The starting design is a 90-residue minibinder whose three helices lie against a helical, largely nonpolar patch of a DUF2383 domain-containing protein from Alphaproteobacteria. All structures and binding changes described here come from computation, not experiment.

Target: MVTTVGTETTFEKLVQNLLILEHDAIAAYDATIERLDDPGHKQRIAEFKRDHESHVAELTRMAGASGTEAPQEGDVKQYLTTGKVALASIVGDRTILKAMSTNEIETKMAYDQASRNGVATGEARAFFQKAFVDESRHKDWMDATAAA

Starting binder: DDAEEFLEELEEDFEEFFEDEDIDIDDIIEQFPEFLKFIIKLYSILIALLRSGGVNPKQRRKIYKVMRELKELRRKFIKKFVKKLRKKLR

This is the structural model for those sequences.
Amino acid sequence: MVTTVGTETTFEKLVQNLLILEHDAIAAYDATIERLDDPGHKQRIAEFKRDHESHVAELTRMAGASGTEAPQEGDVKQYLTTGKVALASIVGDRTILKAMSTNEIETKMAYDQASRNGVATGEARAFFQKAFVDESRHKDWMDATAAA
Amino acid sequence: DDAEEFLEELEEDFEEFFEDEDIDIDDIIEQFPEFLKFIIKLYSILIALLRSGGVNPKQRRKIYKVMRELKELRRKFIKKFVKKLRKKLR
Repeated sequence: MVTTVGTETTFEKLVQNLLILEHDAIAAYDATIERLDDPGHKQRIAEFKRDHESHVAELTRMAGASGTEAPQEGDVKQYLTTGKVALASIVGDRTILKAMSTNEIETKMAYDQASRNGVATGEARAFFQKAFVDESRHKDWMDATAAA
Repeated sequence: DDAEEFLEELEEDFEEFFEDEDIDIDDIIEQFPEFLKFIIKLYSILIALLRSGGVNPKQRRKIYKVMRELKELRRKFIKKFVKKLRKKLR
């Protein structure tokens, strides 16, 4: 799945779309925490959710600094991100983590593209690079844990 | 059941979306293909679960039930979308 988030031609739209994407991701994290059986898995996913919340906080600050409204909710993509998790729960924790890993691909790609976008400078670019590393770490853990 | 709860929430949110009298028909035309893509993708996920093995008969029956419910929901979404378009054209 290829996302175009991160390829926007203005910084303000880039930040707004990343915020929407993060809200869609957080909805899936909430669905996952609710549905996982293993307490250790729940705890680790909650830690990763806090990374997404910190991303929302920083993106919100960036939107405010540019005089742009910060989206407070996700979009219709949340039905796919949460739906994957809900359907995977029919089988169990490993399958839920596999579903979440596919959700992380999109956020990871978006931040990779944002970090290379010409509209992103200095501090913003550094943040996008850090967020990409966060998403990569989340995905790696989900993949490794689902395989164990 | 978590999967069925999700389908109920999806149906409720979809109905609110299409029942909203203030919603712009252009927004419906833009967003409806995305709803269909999500349903198709979710259906594909259920097929993948069946093909991966490791599902017991009880889980398999539940997956089939959810697949059927998802197809019915898709049919309902298309019907409401067509009805909304016909109102716009008149």

On binder helix 1, Phe6, Leu10 and Asp13 gather around target Tyr79. Helix 2 runs along the target from Val76 to Val91, and helix 3 meets target Ile90 and Val91. All edits are in the binder, and the starting design serves as the first lead.

The mutant p.Glu34Asp + p.Phe38Trp + p.Lys62Arg is predicted to bind much more weakly, with no reliable pose. In the lead, binder Glu34 grazes target Val76, Phe38 rests on target Val76, Lys77 and Leu80, and Lys62 lies against target Ile90. The larger indole may crowd its site, but the edits cannot be separated.

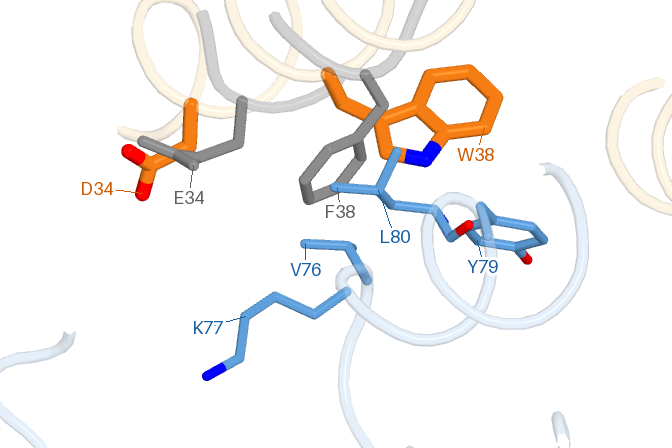
Edits p.Phe38Trp + p.Glu34Asp overlaid on the lead's pose near target Val76, Lys77, Tyr79 and Leu80, with old side chains gray, new ones orange and target residues blue. Only one of the repeated predictions is pictured each time, with dashes for its possible hydrogen bonds; the text counts only contacts that most of the models share.

The edit p.Ile63Asp is predicted to destabilize the complex severely. Binder Ile63 on helix 3 contacts target Ile90, and a carboxylate there would probably shed water without finding a polar partner. The mutant cannot be placed with confidence.

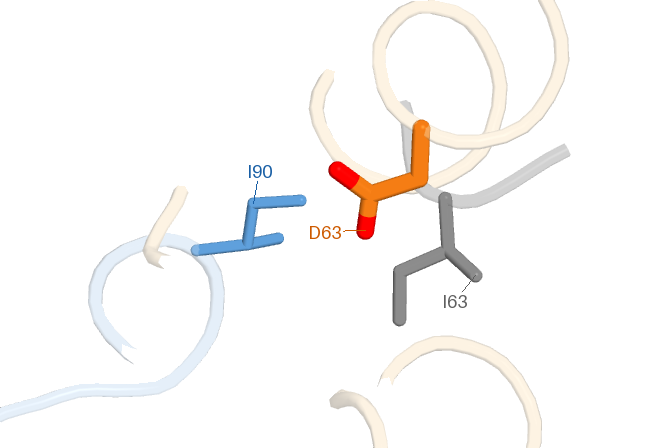
Edit p.Ile63Asp overlaid on the lead's pose beside target Ile90.

With p.Phe38Trp + p.Leu42Ile + p.Leu49Tyr, predicted affinity decreases sharply and the pose becomes uncertain. These helix 2 edits reshape the side chains covering target Leu80, Gly83, Leu87 and Val91. Added bulk or new branching could each spoil the fit.

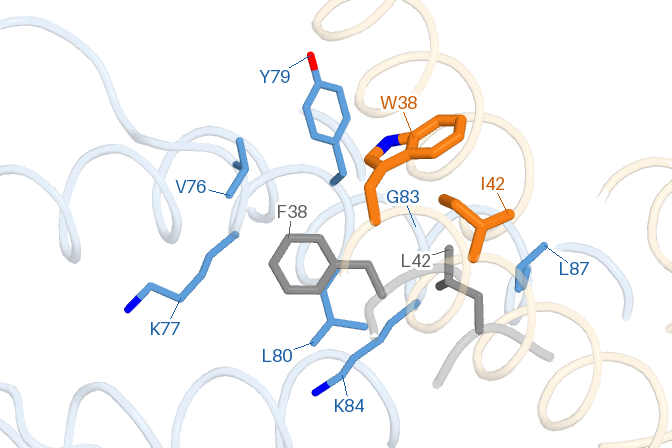
Edits p.Leu42Ile + p.Phe38Trp overlaid on the lead's pose near target Val76, Leu80, Gly83 and Leu87.

For p.Ala3Leu + p.Leu10Ala + p.Leu49Met, the predicted effect is strongly negative, and no dependable pose emerges. The mutant adds bulk beside target Ile90, trims the side chain against target Tyr79 and puts a more flexible one at target Val91. Any of these could be responsible.

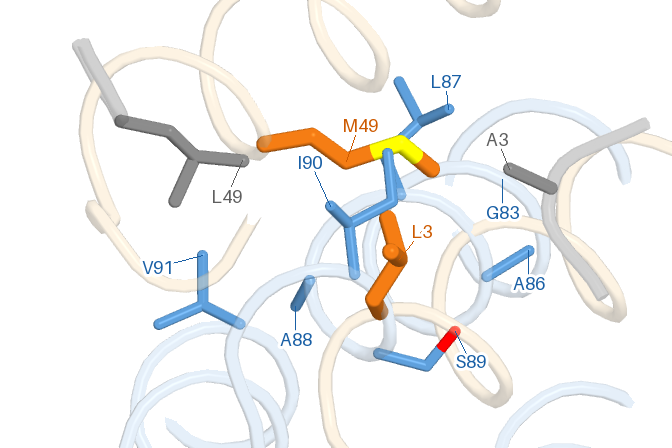
Edits p.Ala3Leu + p.Leu49Met overlaid on the lead's pose near target Leu87, Ile90 and Val91.

On its own, p.Leu49Phe is predicted to impair binding greatly, leaving the pose unresolved. Binder Leu49 sits against target Val91. Because phenylalanine is also hydrophobic, the likely problem is the size and flat shape of its ring.

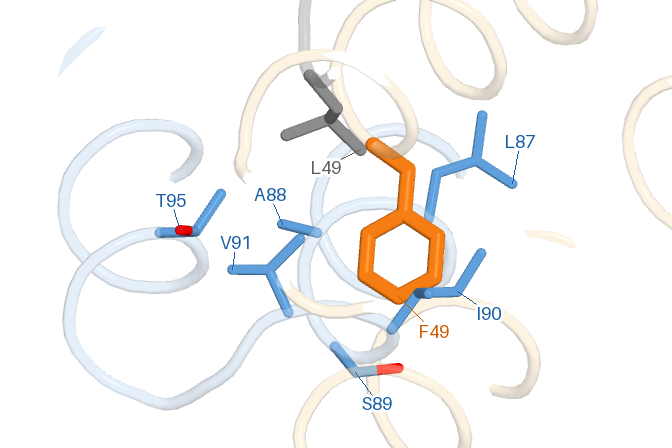
Edit p.Leu49Phe overlaid on the lead's pose near target Leu87, Ile90 and Val91.

Predicted affinity decreases steeply with p.Phe6Leu, which yields no trustworthy pose. The ring of binder Phe6 spans target Tyr79, Gly83 and Ala86. Small glycine and alanine residues leave a shallow hollow on a helix, and leucine may cover it less fully than an aromatic ring.

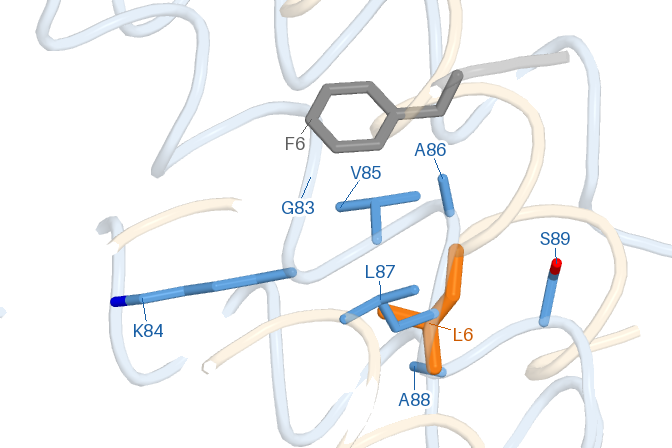
Edit p.Phe6Leu overlaid on the lead's pose near target Gly83, Ala86 and Leu87.

The edit p.Ile45Val is predicted to stabilize the complex. Like isoleucine, the valine contacts target Lys84, while binder Leu42 now also reaches Lys84 and binder Leu49 reaches target Ala88. Removing a methyl group may let helix 2 settle closer. This mutant becomes the current lead.

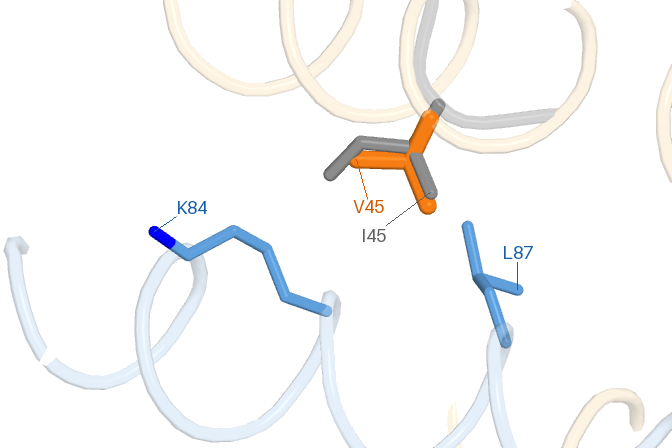
Edit p.Ile45Val beside target Lys84 and Leu87.

The combination p.Asp2Glu + p.Leu10Val + p.Ile63Val is predicted to bind far more weakly, and its placement is uncertain. It lengthens the acid beside target Arg35 and shortens the side chains on target Tyr79 and Ile90. Lost nonpolar coverage is a plausible cause, though no edit is isolated.

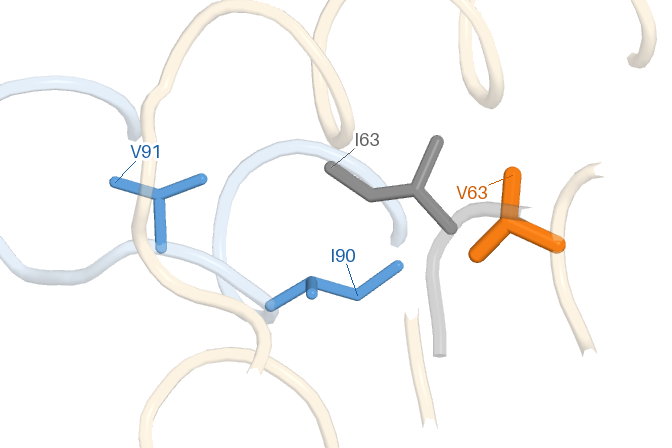
Edit p.Ile63Val overlaid on the lead's pose beside target Ile90 and Val91.

Predicted affinity is essentially unchanged by p.Asp13Leu + p.Leu42Pro. Binder residue 13 trades its hydrogen bond to target Tyr79 for packing on target Val76, and Pro42 keeps Leu80 but not Gly83, Lys84 or Leu87. Binder Phe6 and Leu10 leave Tyr79, with Phe6 also exchanging target Ala86 for Leu87. The contacts do not explain why these losses, and a proline within a helix, cost so little. The lead is retained.

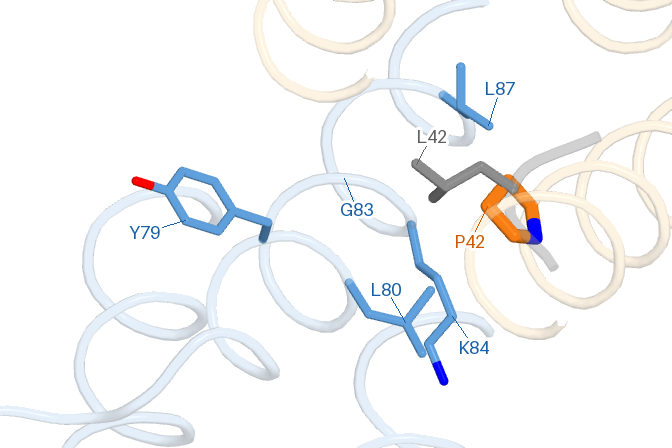
Edit p.Leu42Pro near target Leu80, Gly83, Lys84 and Leu87.

The mutant p.Gln31Ala + p.Phe38Leu is predicted to improve binding. Binder residue 31 gives up a marginal contact with target Val76, and Leu38 lies on target Tyr79 and Leu80, releasing Val76 and Lys77. Binder Val45 gains target Leu87, although Leu42 loses Leu80 and Lys84. A smaller residue 38 may fit better, but the alanine could also contribute. Both edits enter the current lead.

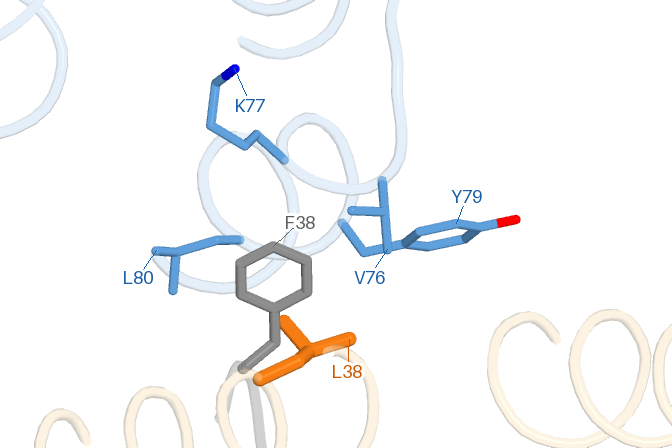
Edit p.Phe38Leu near target Val76, Lys77, Tyr79 and Leu80.

A large negative effect is predicted for p.Asp2Ala + p.Phe6His + p.Glu34Gln, with no credible pose. Binder Asp2 can no longer form the lead's salt bridge with target Arg35, and a more polar ring replaces Phe6 at target Gly83 and Ala86. Either could matter, whereas binder Glu34 has no persistent contact to lose.

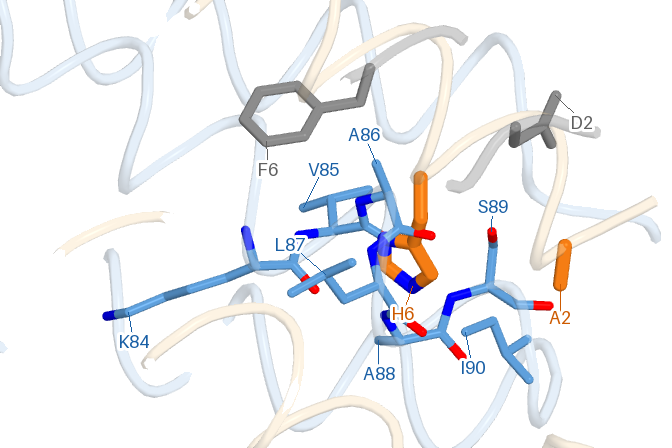
Edits p.Phe6His + p.Asp2Ala overlaid on the lead's pose near target Ala86, Leu87 and Ile90.

The single edit p.Phe6Asp is predicted to destabilize the complex markedly, and the pose is indeterminate. It replaces the ring over target Tyr79, Gly83 and Ala86 with a short, charged group. Together with the leucine result, this suggests that the site needs a broad nonpolar face.

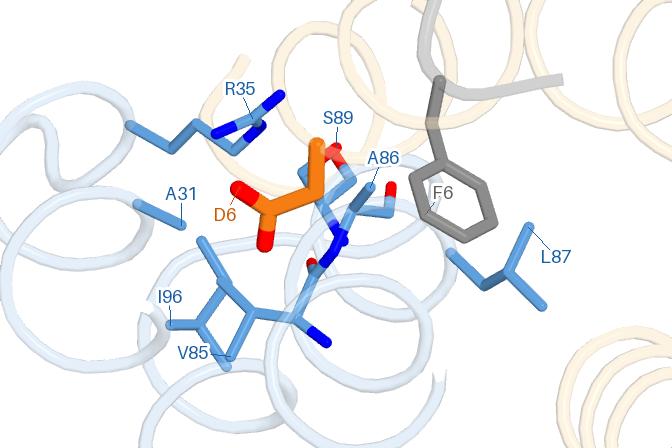
Edit p.Phe6Asp overlaid on the lead's pose near target Arg35, Ala86 and Leu87.

With p.Ala3Pro + p.Lys41Gln + p.Gly54Glu, the predicted effect is about neutral. Binder Pro3 keeps target Ile90, Gln41 keeps target Leu80 but loses Met1, and Glu54, in a loop, forms a salt bridge with target Lys98. Binder Asp2 gains a hydrogen bond to target Ser89, while Leu49 loses target Ala88. Exposed polar pairs compete with water, which may limit their value. These edits are not adopted.

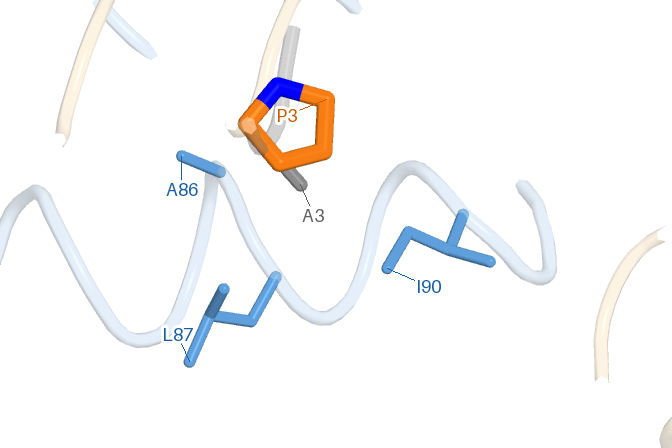
Edit p.Ala3Pro near target Ala86, Leu87 and Ile90.

The edit p.Leu38Lys is predicted to impair binding severely, and the mutant finds no well-defined pose. Binder Leu38 nestles against target Tyr79 and Leu80, where a long, positively charged side chain would probably be costly to bury.

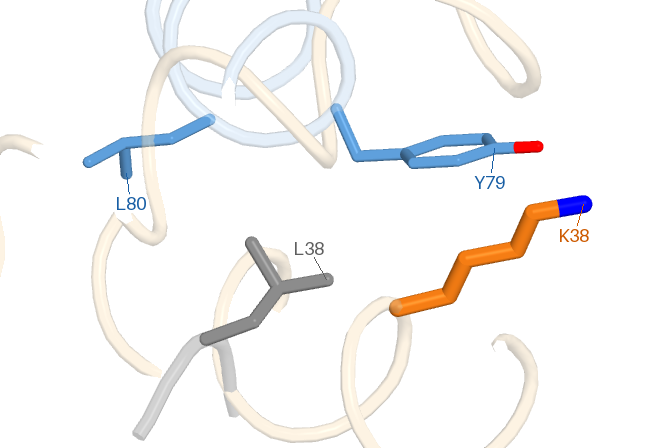
Edit p.Leu38Lys overlaid on the lead's pose beside target Tyr79 and Leu80.

Predicted affinity decreases greatly with p.Leu10Arg, whose pose is also in doubt. Binder Leu10 lies on target Tyr79. Arginine can stack on aromatic rings, but here its length and charge appear to suit the site less than a compact hydrocarbon.

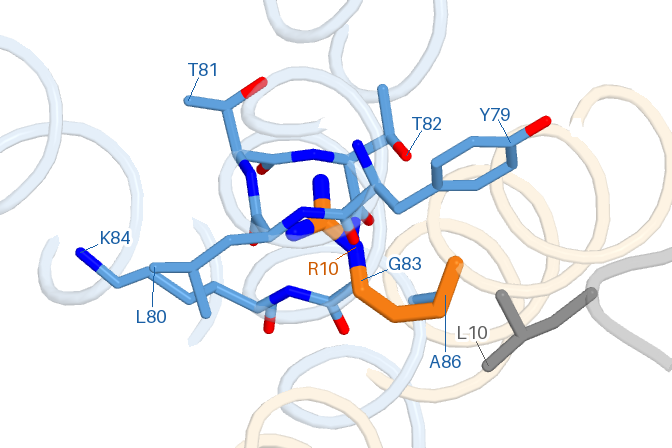
Edit p.Leu10Arg overlaid on the lead's pose near target Tyr79, Leu80 and Gly83.

The mutant p.Glu34Gln + p.Leu38Val + p.Gly54Glu is predicted to bind more tightly. Binder Gln34 gains a contact with target Val76, Val38 preserves those with Tyr79 and Leu80, and Glu54 only brushes Val91. Binder Leu42 recovers target Leu80 and Lys84, and Phe35 gains Tyr79, while Leu49 loses Ala88. Helix 2 may seat more snugly, although no single edit can be credited. All three are carried into the current lead.

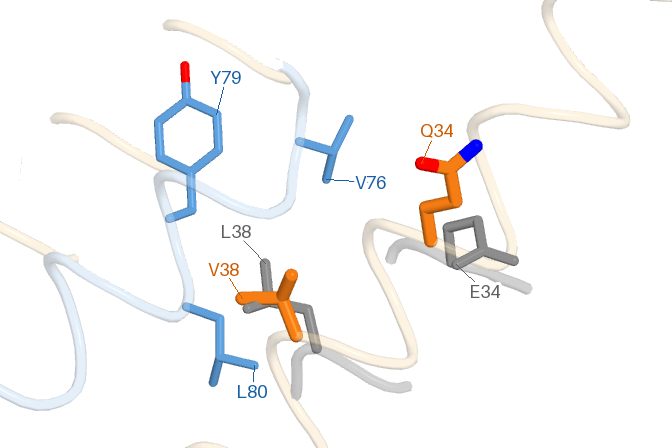
Edits p.Leu38Val + p.Glu34Gln near target Val76, Tyr79 and Leu80.

For p.Asp2Gln, predicted affinity stays about the same, so the lead stands. The glutamine still lies against target Arg35 and adds a backbone hydrogen bond with it. A negative charge therefore seems dispensable at this end of helix 1.

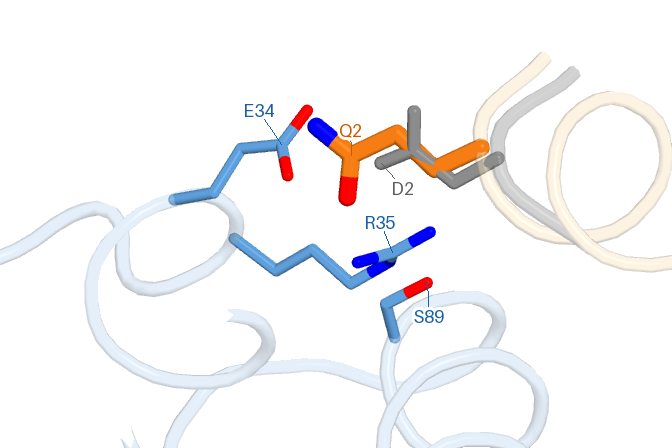
Edit p.Asp2Gln near target Glu34, Arg35 and Ser89.

The best design overall is p.Gln31Ala + p.Glu34Gln + p.Phe38Val + p.Ile45Val + p.Gly54Glu relative to the start. It is predicted to bind much more tightly than the starting design, with a confidently modelled interface.

Final binder: DDAEEFLEELEEDFEEFFEDEDIDIDDIIEAFPQFLKVIIKLYSVLIALLRSGEVNPKQRRKIYKVMRELKELRRKFIKKFVKKLRKKLR

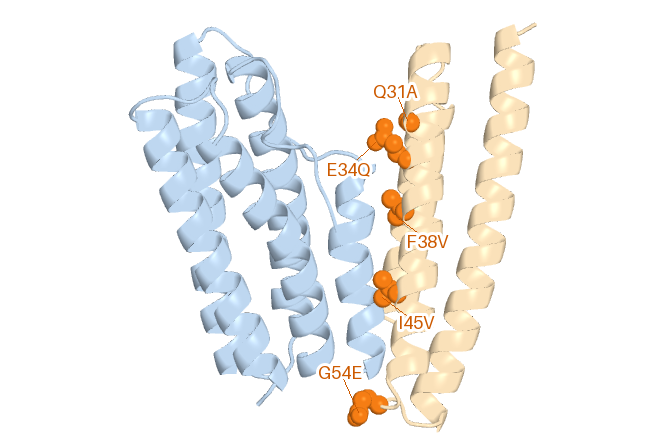
The whole final complex, with the target pale blue, the binder pale orange and side chains that differ from the start as orange spheres.

For this target, the predictions favor close nonpolar packing from Val76 to Val91. On binder helix 1, they favor phenylalanine at position 6 over target Gly83 and Ala86, and leucine at 10 against target Tyr79. On helix 2, they favor compact aliphatic side chains: valine at 45, leucine at 49 and, with less direct evidence, valine or leucine at 38. Binder Phe35, Leu42 and Leu46 complete that surface, while on helix 3 Ile63 covers target Ile90 and Gln59 hydrogen-bonds to the adjacent target backbone.

The predictions disfavor charged replacements at binder positions 6, 10, 38 and 63, leucine at 6 and an aromatic ring at 49. Tryptophan at 38 is also suspect, though it appears only alongside other edits. Added polar contacts at the rim show no clear predicted benefit, so the fit of the hydrophobic side chains appears to matter most.